Interviewer: The target is a VOC domain-containing protein from Eubacteriales, possibly a single domain of it.

Target sequence: MLTIGSIVWGVKDIEKEILFWCEALNYRLDFRDGDFAMLSPIDGEGINLLLKSTSSPKARRHHMDLFTYHQKEEVERLISLGATLKEWDYEEDADYIVLNDPDGNAFCVIQL

Starting minibinder: SRLRRFRDAMQAMLRFQALQAAEDGGSDAALRDLDSFPRIAARAFEFFFPGGASPEARREYRRLLRRYRRDRRRARRLQ

Structure prediction before any mutation:
């Protein structure tokens, strides 16, 4: 089973985005340092929204870490559904695998 | 747990920045974004572990910094 663990939302104006997403989602600001913010649900459990201000001229990217206890099986299943392995220089103790979805958007599958 | 929240947030942010830098060809802007990671990780580490971190938390923090250094070298080679 795959669950969404973390979402990263690339932003240009992090102050405006913090205010918007906290109000839109009923989230609170848990931690902030400069160009990074962690937003979490006020009422109970839920997915954290991570905001990162970026200077890159490319269009804003979004990123997801998907969590599973069965990484090998889930990666095989996702490839059968149209995902592809993305070339990546892994460290020896990496607990993540980088895939592209069918549209070429990168995301990670994390071994819990 | 506090360790899972720290690790999950930092590794997601690092992967986002490293992937953006790879796609952007290692531009100066992408490198500046990536180079904020050590400062953010250090401040997050203090925030999540204000009374001191367990050996496991310290190992995870060091692993994140090794990942950052590897990702940074890759991004610089793309320039």

Designer: All structures and outcomes here are computed predictions, untested by experiment.

Interviewer: The first mutant has lysine in place of Arg66 and glutamate in place of Arg74, in helix 3. Arg66 has no lasting target contact, while Arg74 meets the target's Trp88 and salt-bridges its Asp89. Stronger binder, weaker binder, or no change?

Designer: No change is predicted. Lys66 stays unengaged, and Glu74 faces Asp89 with a like charge, so that bridge seems dispensable. Neither substitution is kept.

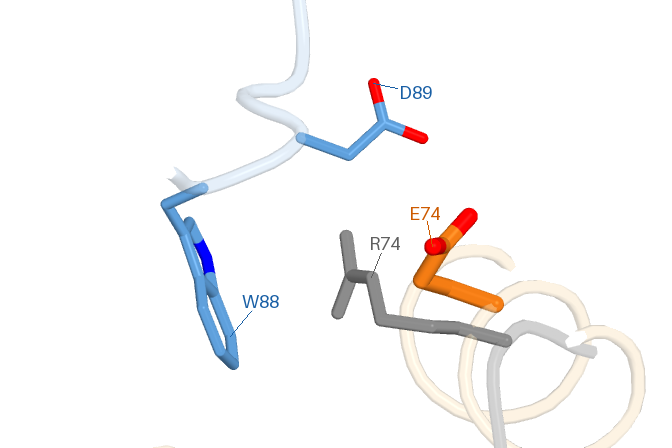
Glutamate in place of Arg74 near target Trp88 and Asp89, with the old side chain gray, the new orange and the target's residues blue. Only one of the repeated predictions is pictured each time, with dashes for its possible hydrogen bonds; some don't hold up in repeat predictions, and the text doesn't count them.

Interviewer: In helix 1, Asp24 hydrogen-bonds to the target's Ser56 and touches its Lys58. Is binding lost with threonine in place of Asp24?

Designer: No, predicted binding is preserved. Thr24 only grazes Ser56, suggesting the hydrogen bond matters little. We keep the starting design.

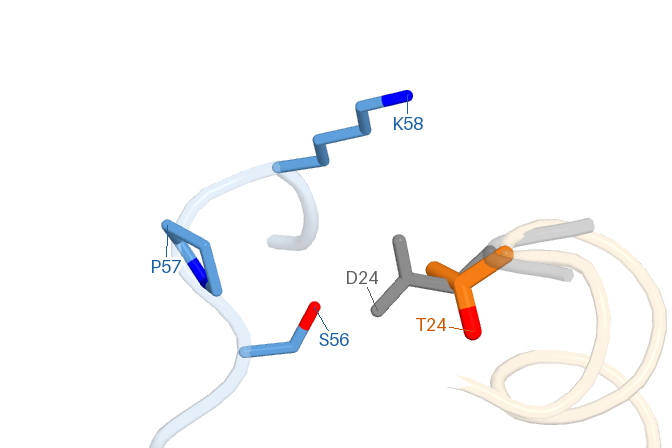
Threonine in place of Asp24, near target Ser56 and Lys58.

Interviewer: Ala12, in helix 1, brushes the target's Ser6, Val8, Leu50, His63 and Asp65. Would asparagine in its place loosen the grip?

Designer: No, the modelled grip stays the same. Asn12 hydrogen-bonds to target Ser6 and the Ile7 backbone, perhaps only repaying the cost of burying a polar group. Alanine stays.

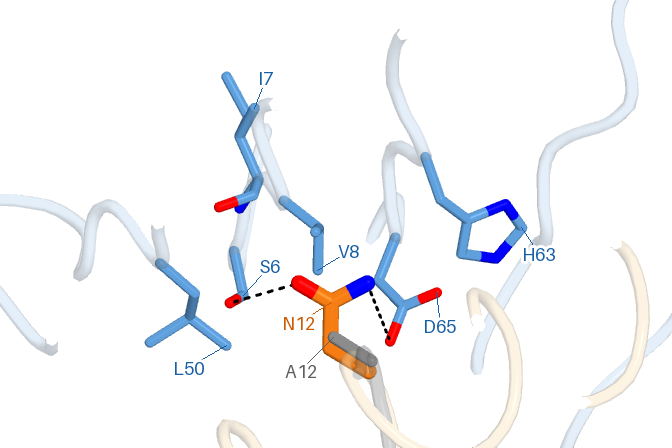
Asparagine in place of Ala12, near target Ser6, Ile7 and Asp65.

Interviewer: Leu19, in helix 1, rests against the target's Lys86, Trp88 and Ala106. Arg43, in helix 2, salt-bridges the target's Asp33. Does tryptophan in place of both compromise binding?

Designer: Yes, in the prediction, so both are dropped. No reliable pose emerges, leaving the new contacts unknown. Bulk could be the problem at either site.

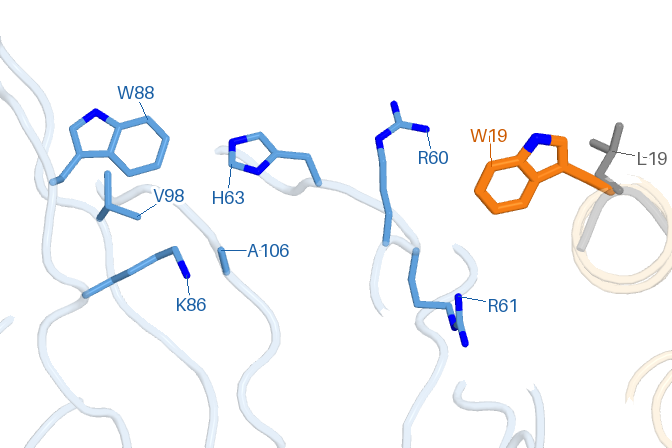
Tryptophan in place of Leu19, near target Lys86, Trp88 and Ala106.

Interviewer: Next come serine in place of Asp33 and phenylalanine in place of Ala44, in helix 2. The binder's Asp33 hydrogen-bonds to target Ser55 and Ser56, and Ala44 touches target Phe31. Stronger, weaker or unchanged?

Designer: Unchanged, as computed, and neither is kept. Ser33 bonds to target Lys52 instead, while Phe44 also reaches target Phe36 and Met38. Gains and losses may cancel.

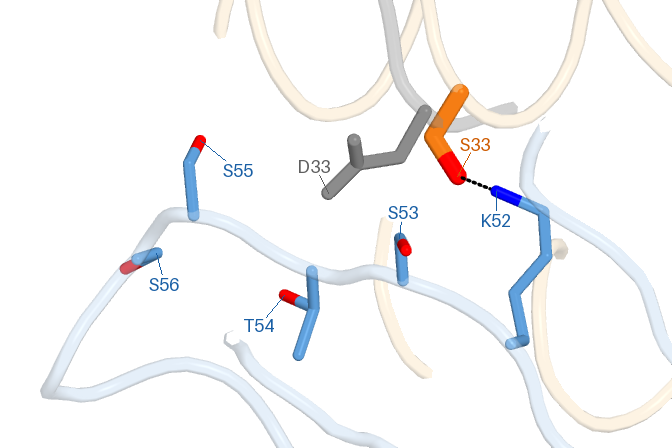
Serine in place of Asp33, near target Lys52, Ser55 and Ser56.

Interviewer: In helix 1, Ala9 touches the target's Leu50, and Gln20 its Thr54 and Ser56. Is binding lost with valine in place of Ala9 and leucine in place of Gln20?

Designer: No, it's predicted to hold. Val9 adds target Phe36 and Met38, and Leu20 adds Lys58, but the extra nonpolar contact brings no apparent benefit. Both are set aside.

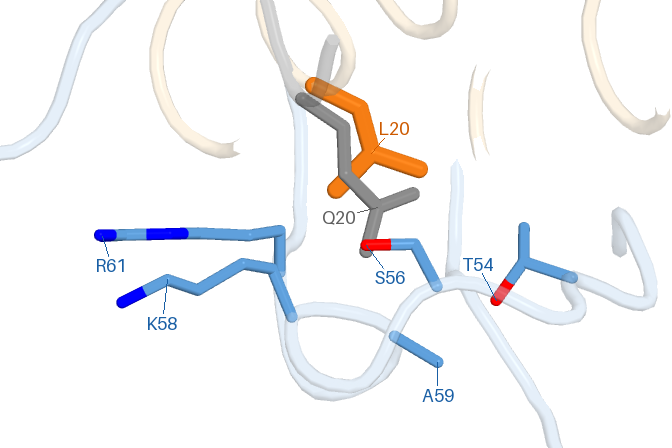
Leucine in place of Gln20, near target Thr54, Ser56 and Lys58.

Interviewer: With aspartate alone in place of Gln20, would the grip loosen?

Designer: No, it's expected to tighten. Asp20 leaves target Thr54 and Ser56 and hydrogen-bonds to the Arg60 backbone. A carboxylate probably suits this basic loop, and leucine could not make that bond. This becomes the best design so far.

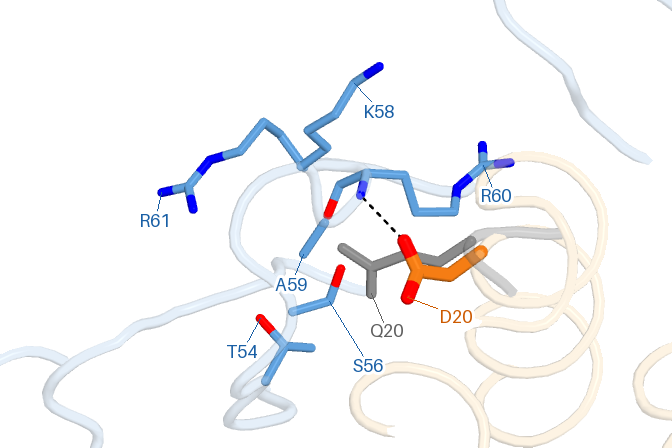
Aspartate in place of Gln20, near target Thr54, Ser56 and Arg60.

Interviewer: Leu19 now also touches target Arg60, and Asp24 still bonds to Ser56. Do phenylalanine in place of Leu19 and glutamate in place of Asp24 compromise binding?

Designer: No, they're a predicted improvement, and both carry forward. Phe19 leaves target Lys86 but reaches His63, Val98 and Cys108, while Glu24 keeps the Ser56 bond. Fuller packing may help, though neither substitution can be credited alone.

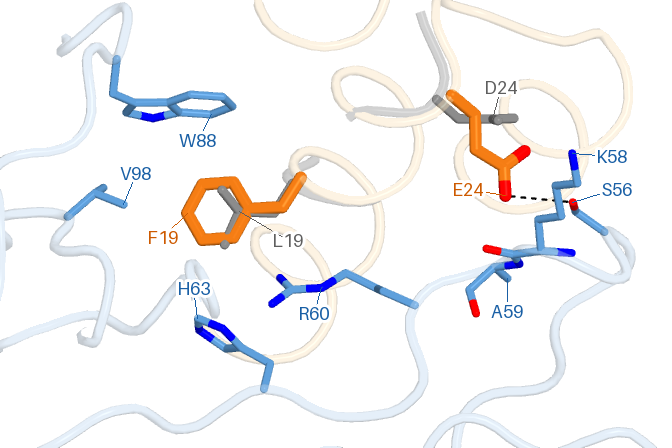
Phenylalanine in place of Leu19 and glutamate in place of Asp24, near target Ser56, His63, Trp88 and Val98.

Interviewer: Now proline in place of Glu23, which salt-bridges target Arg60 from helix 1, and glutamate in place of Asp33, which holds target Lys52, Thr54 and Ser55. Stronger, weaker or unchanged?

Designer: Much weaker, by prediction, so both go. Pro23 makes no lasting contact, and Glu33 retains only Thr54. Proline may distort the helix, or the longer acid may fit poorly.

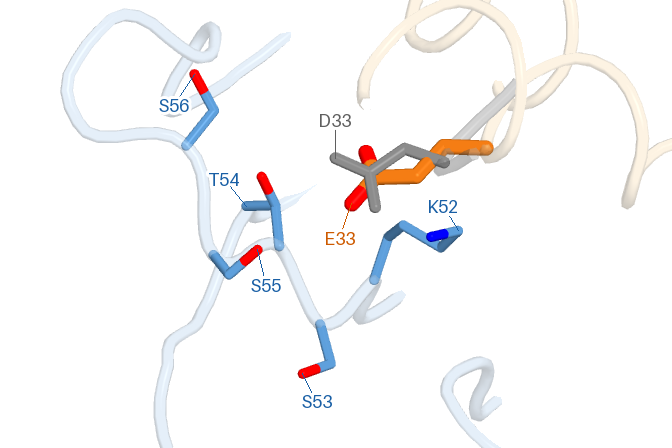
Glutamate in place of Asp33, near target Lys52, Thr54 and Ser55.

Interviewer: Is binding lost with leucine in place of Ala44, beside the target's Phe31?

Designer: Yes, modelled binding declines, so alanine stays. Leu44 still touches only Phe31, and the binder's Asp33 and Ser36 lose their bonds to target Lys52. Helix 2 may shift, but size alone is a poor explanation, since phenylalanine was tolerated alongside Ser33.

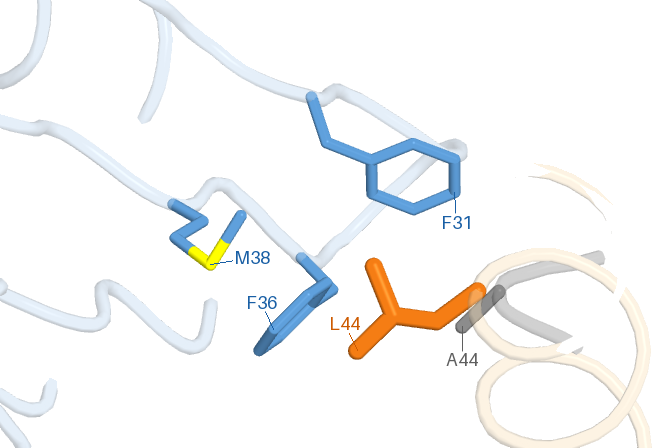
Leucine in place of Ala44, near target Phe31, Phe36 and Met38.

Interviewer: Arg15, in helix 1, lies against the target's His63, Tyr96 and Cys108 and salt-bridges its Asp65. Would glutamate in its place loosen the grip?

Designer: No, the predicted grip is about the same. Glu15 sits near the like-charged Asp65 but hydrogen-bonds to His63, which may compensate. Arginine stays.

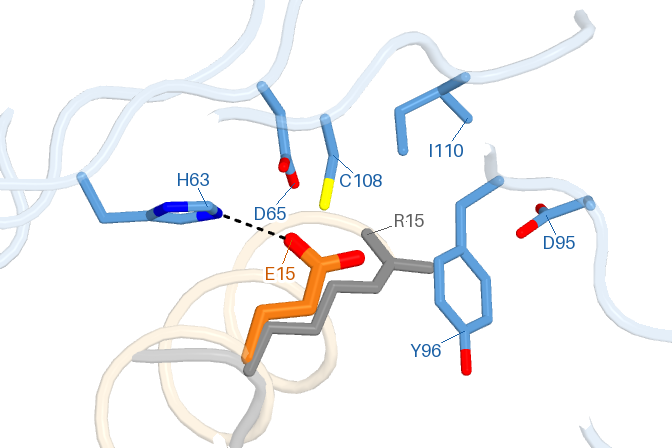
Glutamate in place of Arg15, near target His63, Asp65 and Cys108.

Interviewer: Gln17, in helix 1, touches the target's Lys52. Does arginine in its place compromise binding?

Designer: Yes, severely in the model, so it's dropped. Arg17 gains a salt bridge to target Asp35 but brings positive charge beside Lys52. Repulsion may unsettle the area, as the binder's Phe16 also loses target Gly10 and Thr54.

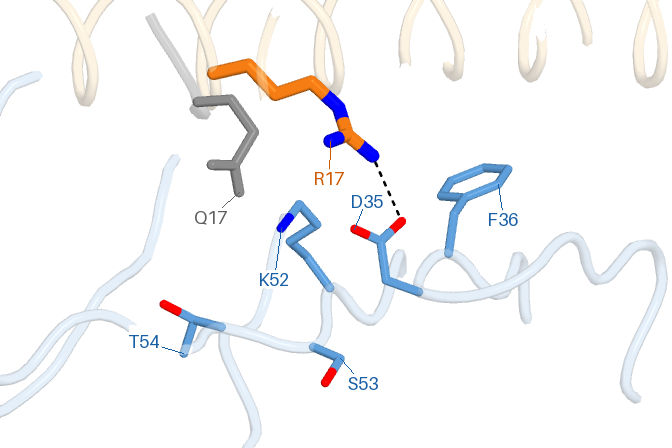
Arginine in place of Gln17, near target Asp35 and Lys52.

Interviewer: Take glutamate in place of Ala12, which skims the target's strands, with lysine in place of Glu24, which bonds to its Ser56. Stronger, weaker or unchanged?

Designer: Far weaker, as computed, and neither is kept. Glu12 hydrogen-bonds to target Ser6 but crowds the acidic Asp65, while Lys24 trades Ser56 for the Lys58 backbone in a basic loop. Either charge could be responsible.

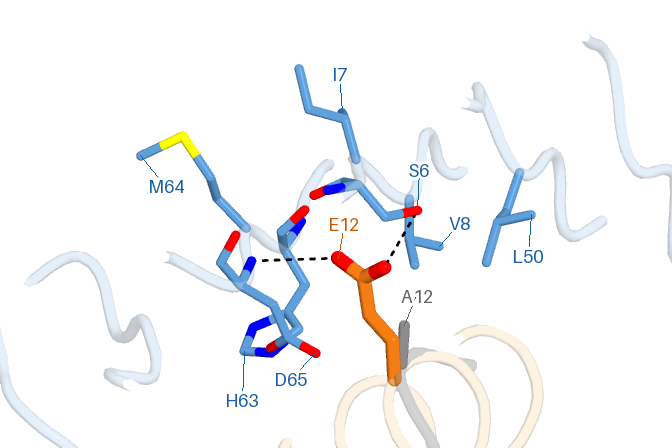
Glutamate in place of Ala12, near target Ser6, His63 and Asp65.

Interviewer: Met13, in helix 1, nestles against the target's Phe36 and Lys52. Is binding lost with tryptophan in its place?

Designer: Yes, predicted binding falls sharply. Trp13 touches the same residues, but the binder's Asp33 and Ser36 lose their bonds to Lys52. The rigid ring probably fits worse than flexible methionine, which stays.

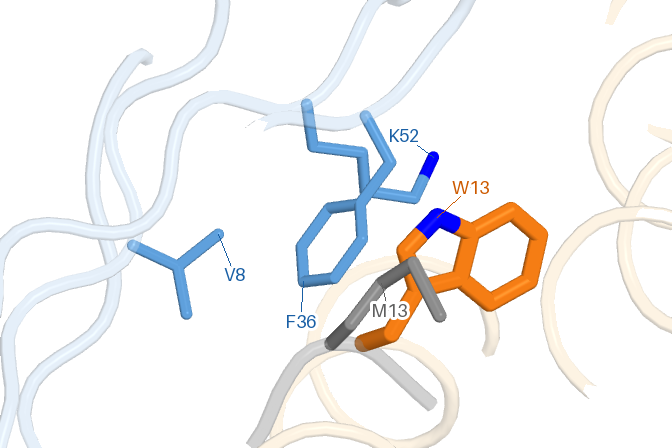
Tryptophan in place of Met13, near target Phe36 and Lys52.

Interviewer: Phe19 fills the patch around target Trp88, and Phe47, in helix 2, touches target Asp30 and Phe31. Would isoleucine in place of Phe19 and histidine in place of Phe47 loosen the grip?

Designer: No, it's predicted to tighten, and both join the best design so far. Ile19 gives up target His63 and Cys108 but keeps Arg60, Trp88 and Val98. His47 retains Phe31 and hydrogen-bonds to the Asp30 backbone. That bond may help, but the substitutions' shares can't be separated.

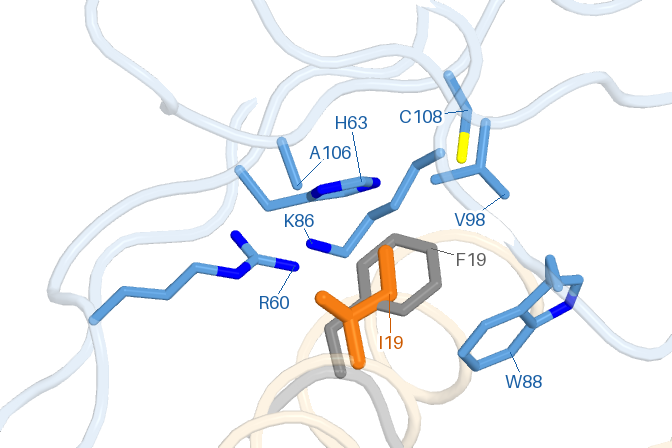
Isoleucine in place of Phe19, near target Arg60, Trp88 and Val98.

Interviewer: Glu24 now bonds to target Ser56 and the Ala59 backbone, and touches Lys58. Does glutamine in its place compromise binding?

Designer: No, it's a computed improvement and carries forward. Gln24 only brushes those residues, so the contacts don't explain the gain.

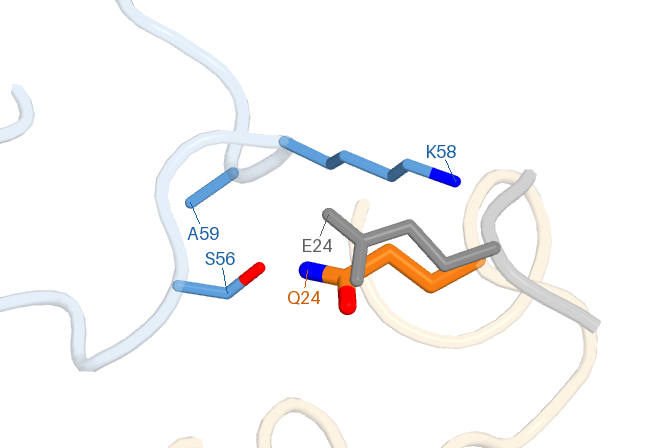
Glutamine in place of Glu24, near target Ser56, Lys58 and Ala59.

Interviewer: Arg39, in helix 2, salt-bridges the target's Asp33 and Asp35. With glutamine in its place, is the binder stronger, weaker or unchanged?

Designer: Unchanged, by prediction. Gln39 hydrogen-bonds to target Asp33, which may suffice. Arginine stays.

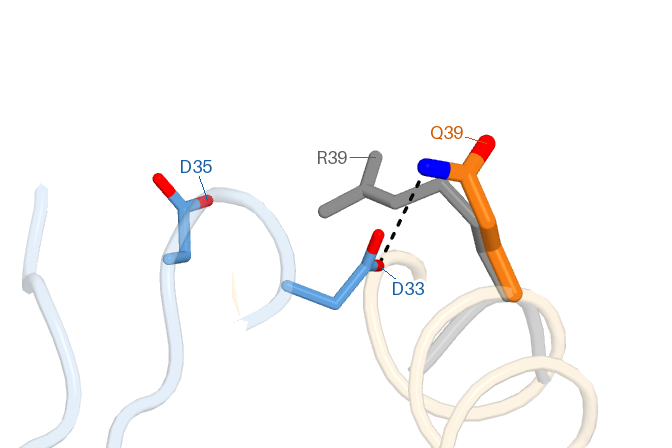
Glutamine in place of Arg39, near target Asp33 and Asp35.

Interviewer: Which design is best overall?

Designer: The one with Ile19, Asp20, Gln24 and His47. Its modelled interface is confident, and it's predicted to bind far better than the starting design.

Its sequence is: SRLRRFRDAMQAMLRFQAIDAAEQGGSDAALRDLDSFPRIAARAFEHFFPGGASPEARREYRRLLRRYRRDRRRARRLQ

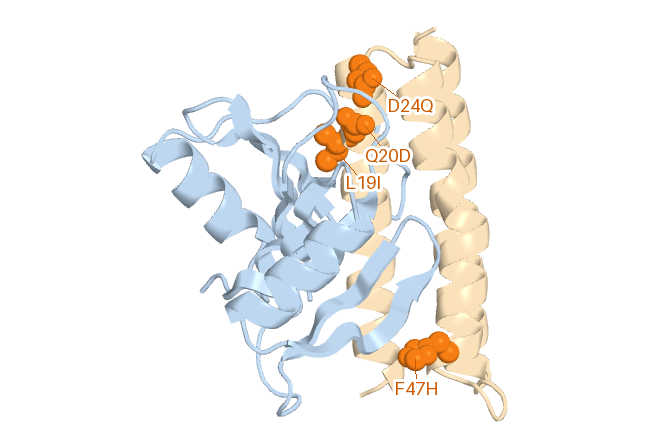
The final complex, with the target pale blue, the binder pale orange and side chains that differ from the start as orange spheres.

Interviewer: What does this target want from a binder?

Designer: The predictions favor a nonpolar core on helix 1: flexible Met13 against target Phe36 and Lys52, Phe16 (never varied) against Val8 and His63, and a moderately sized hydrophobic residue at 19 by Trp88. Around it, they favor aspartate at 20 for the target's Arg60 backbone and glutamine at 17 and 24. On helix 2, they favor alanine at 44 and, less certainly, histidine at 47, both by target Phe31. The salt bridges from binder positions 15, 39 and 74 look replaceable.

They disfavor tryptophan at 13, leucine at 44 and arginine at 17, beside target Lys52. Judged only as pairs, tryptophans at 19 and 43, Pro23 with Glu33, and Glu12 with Lys24 also look best avoided.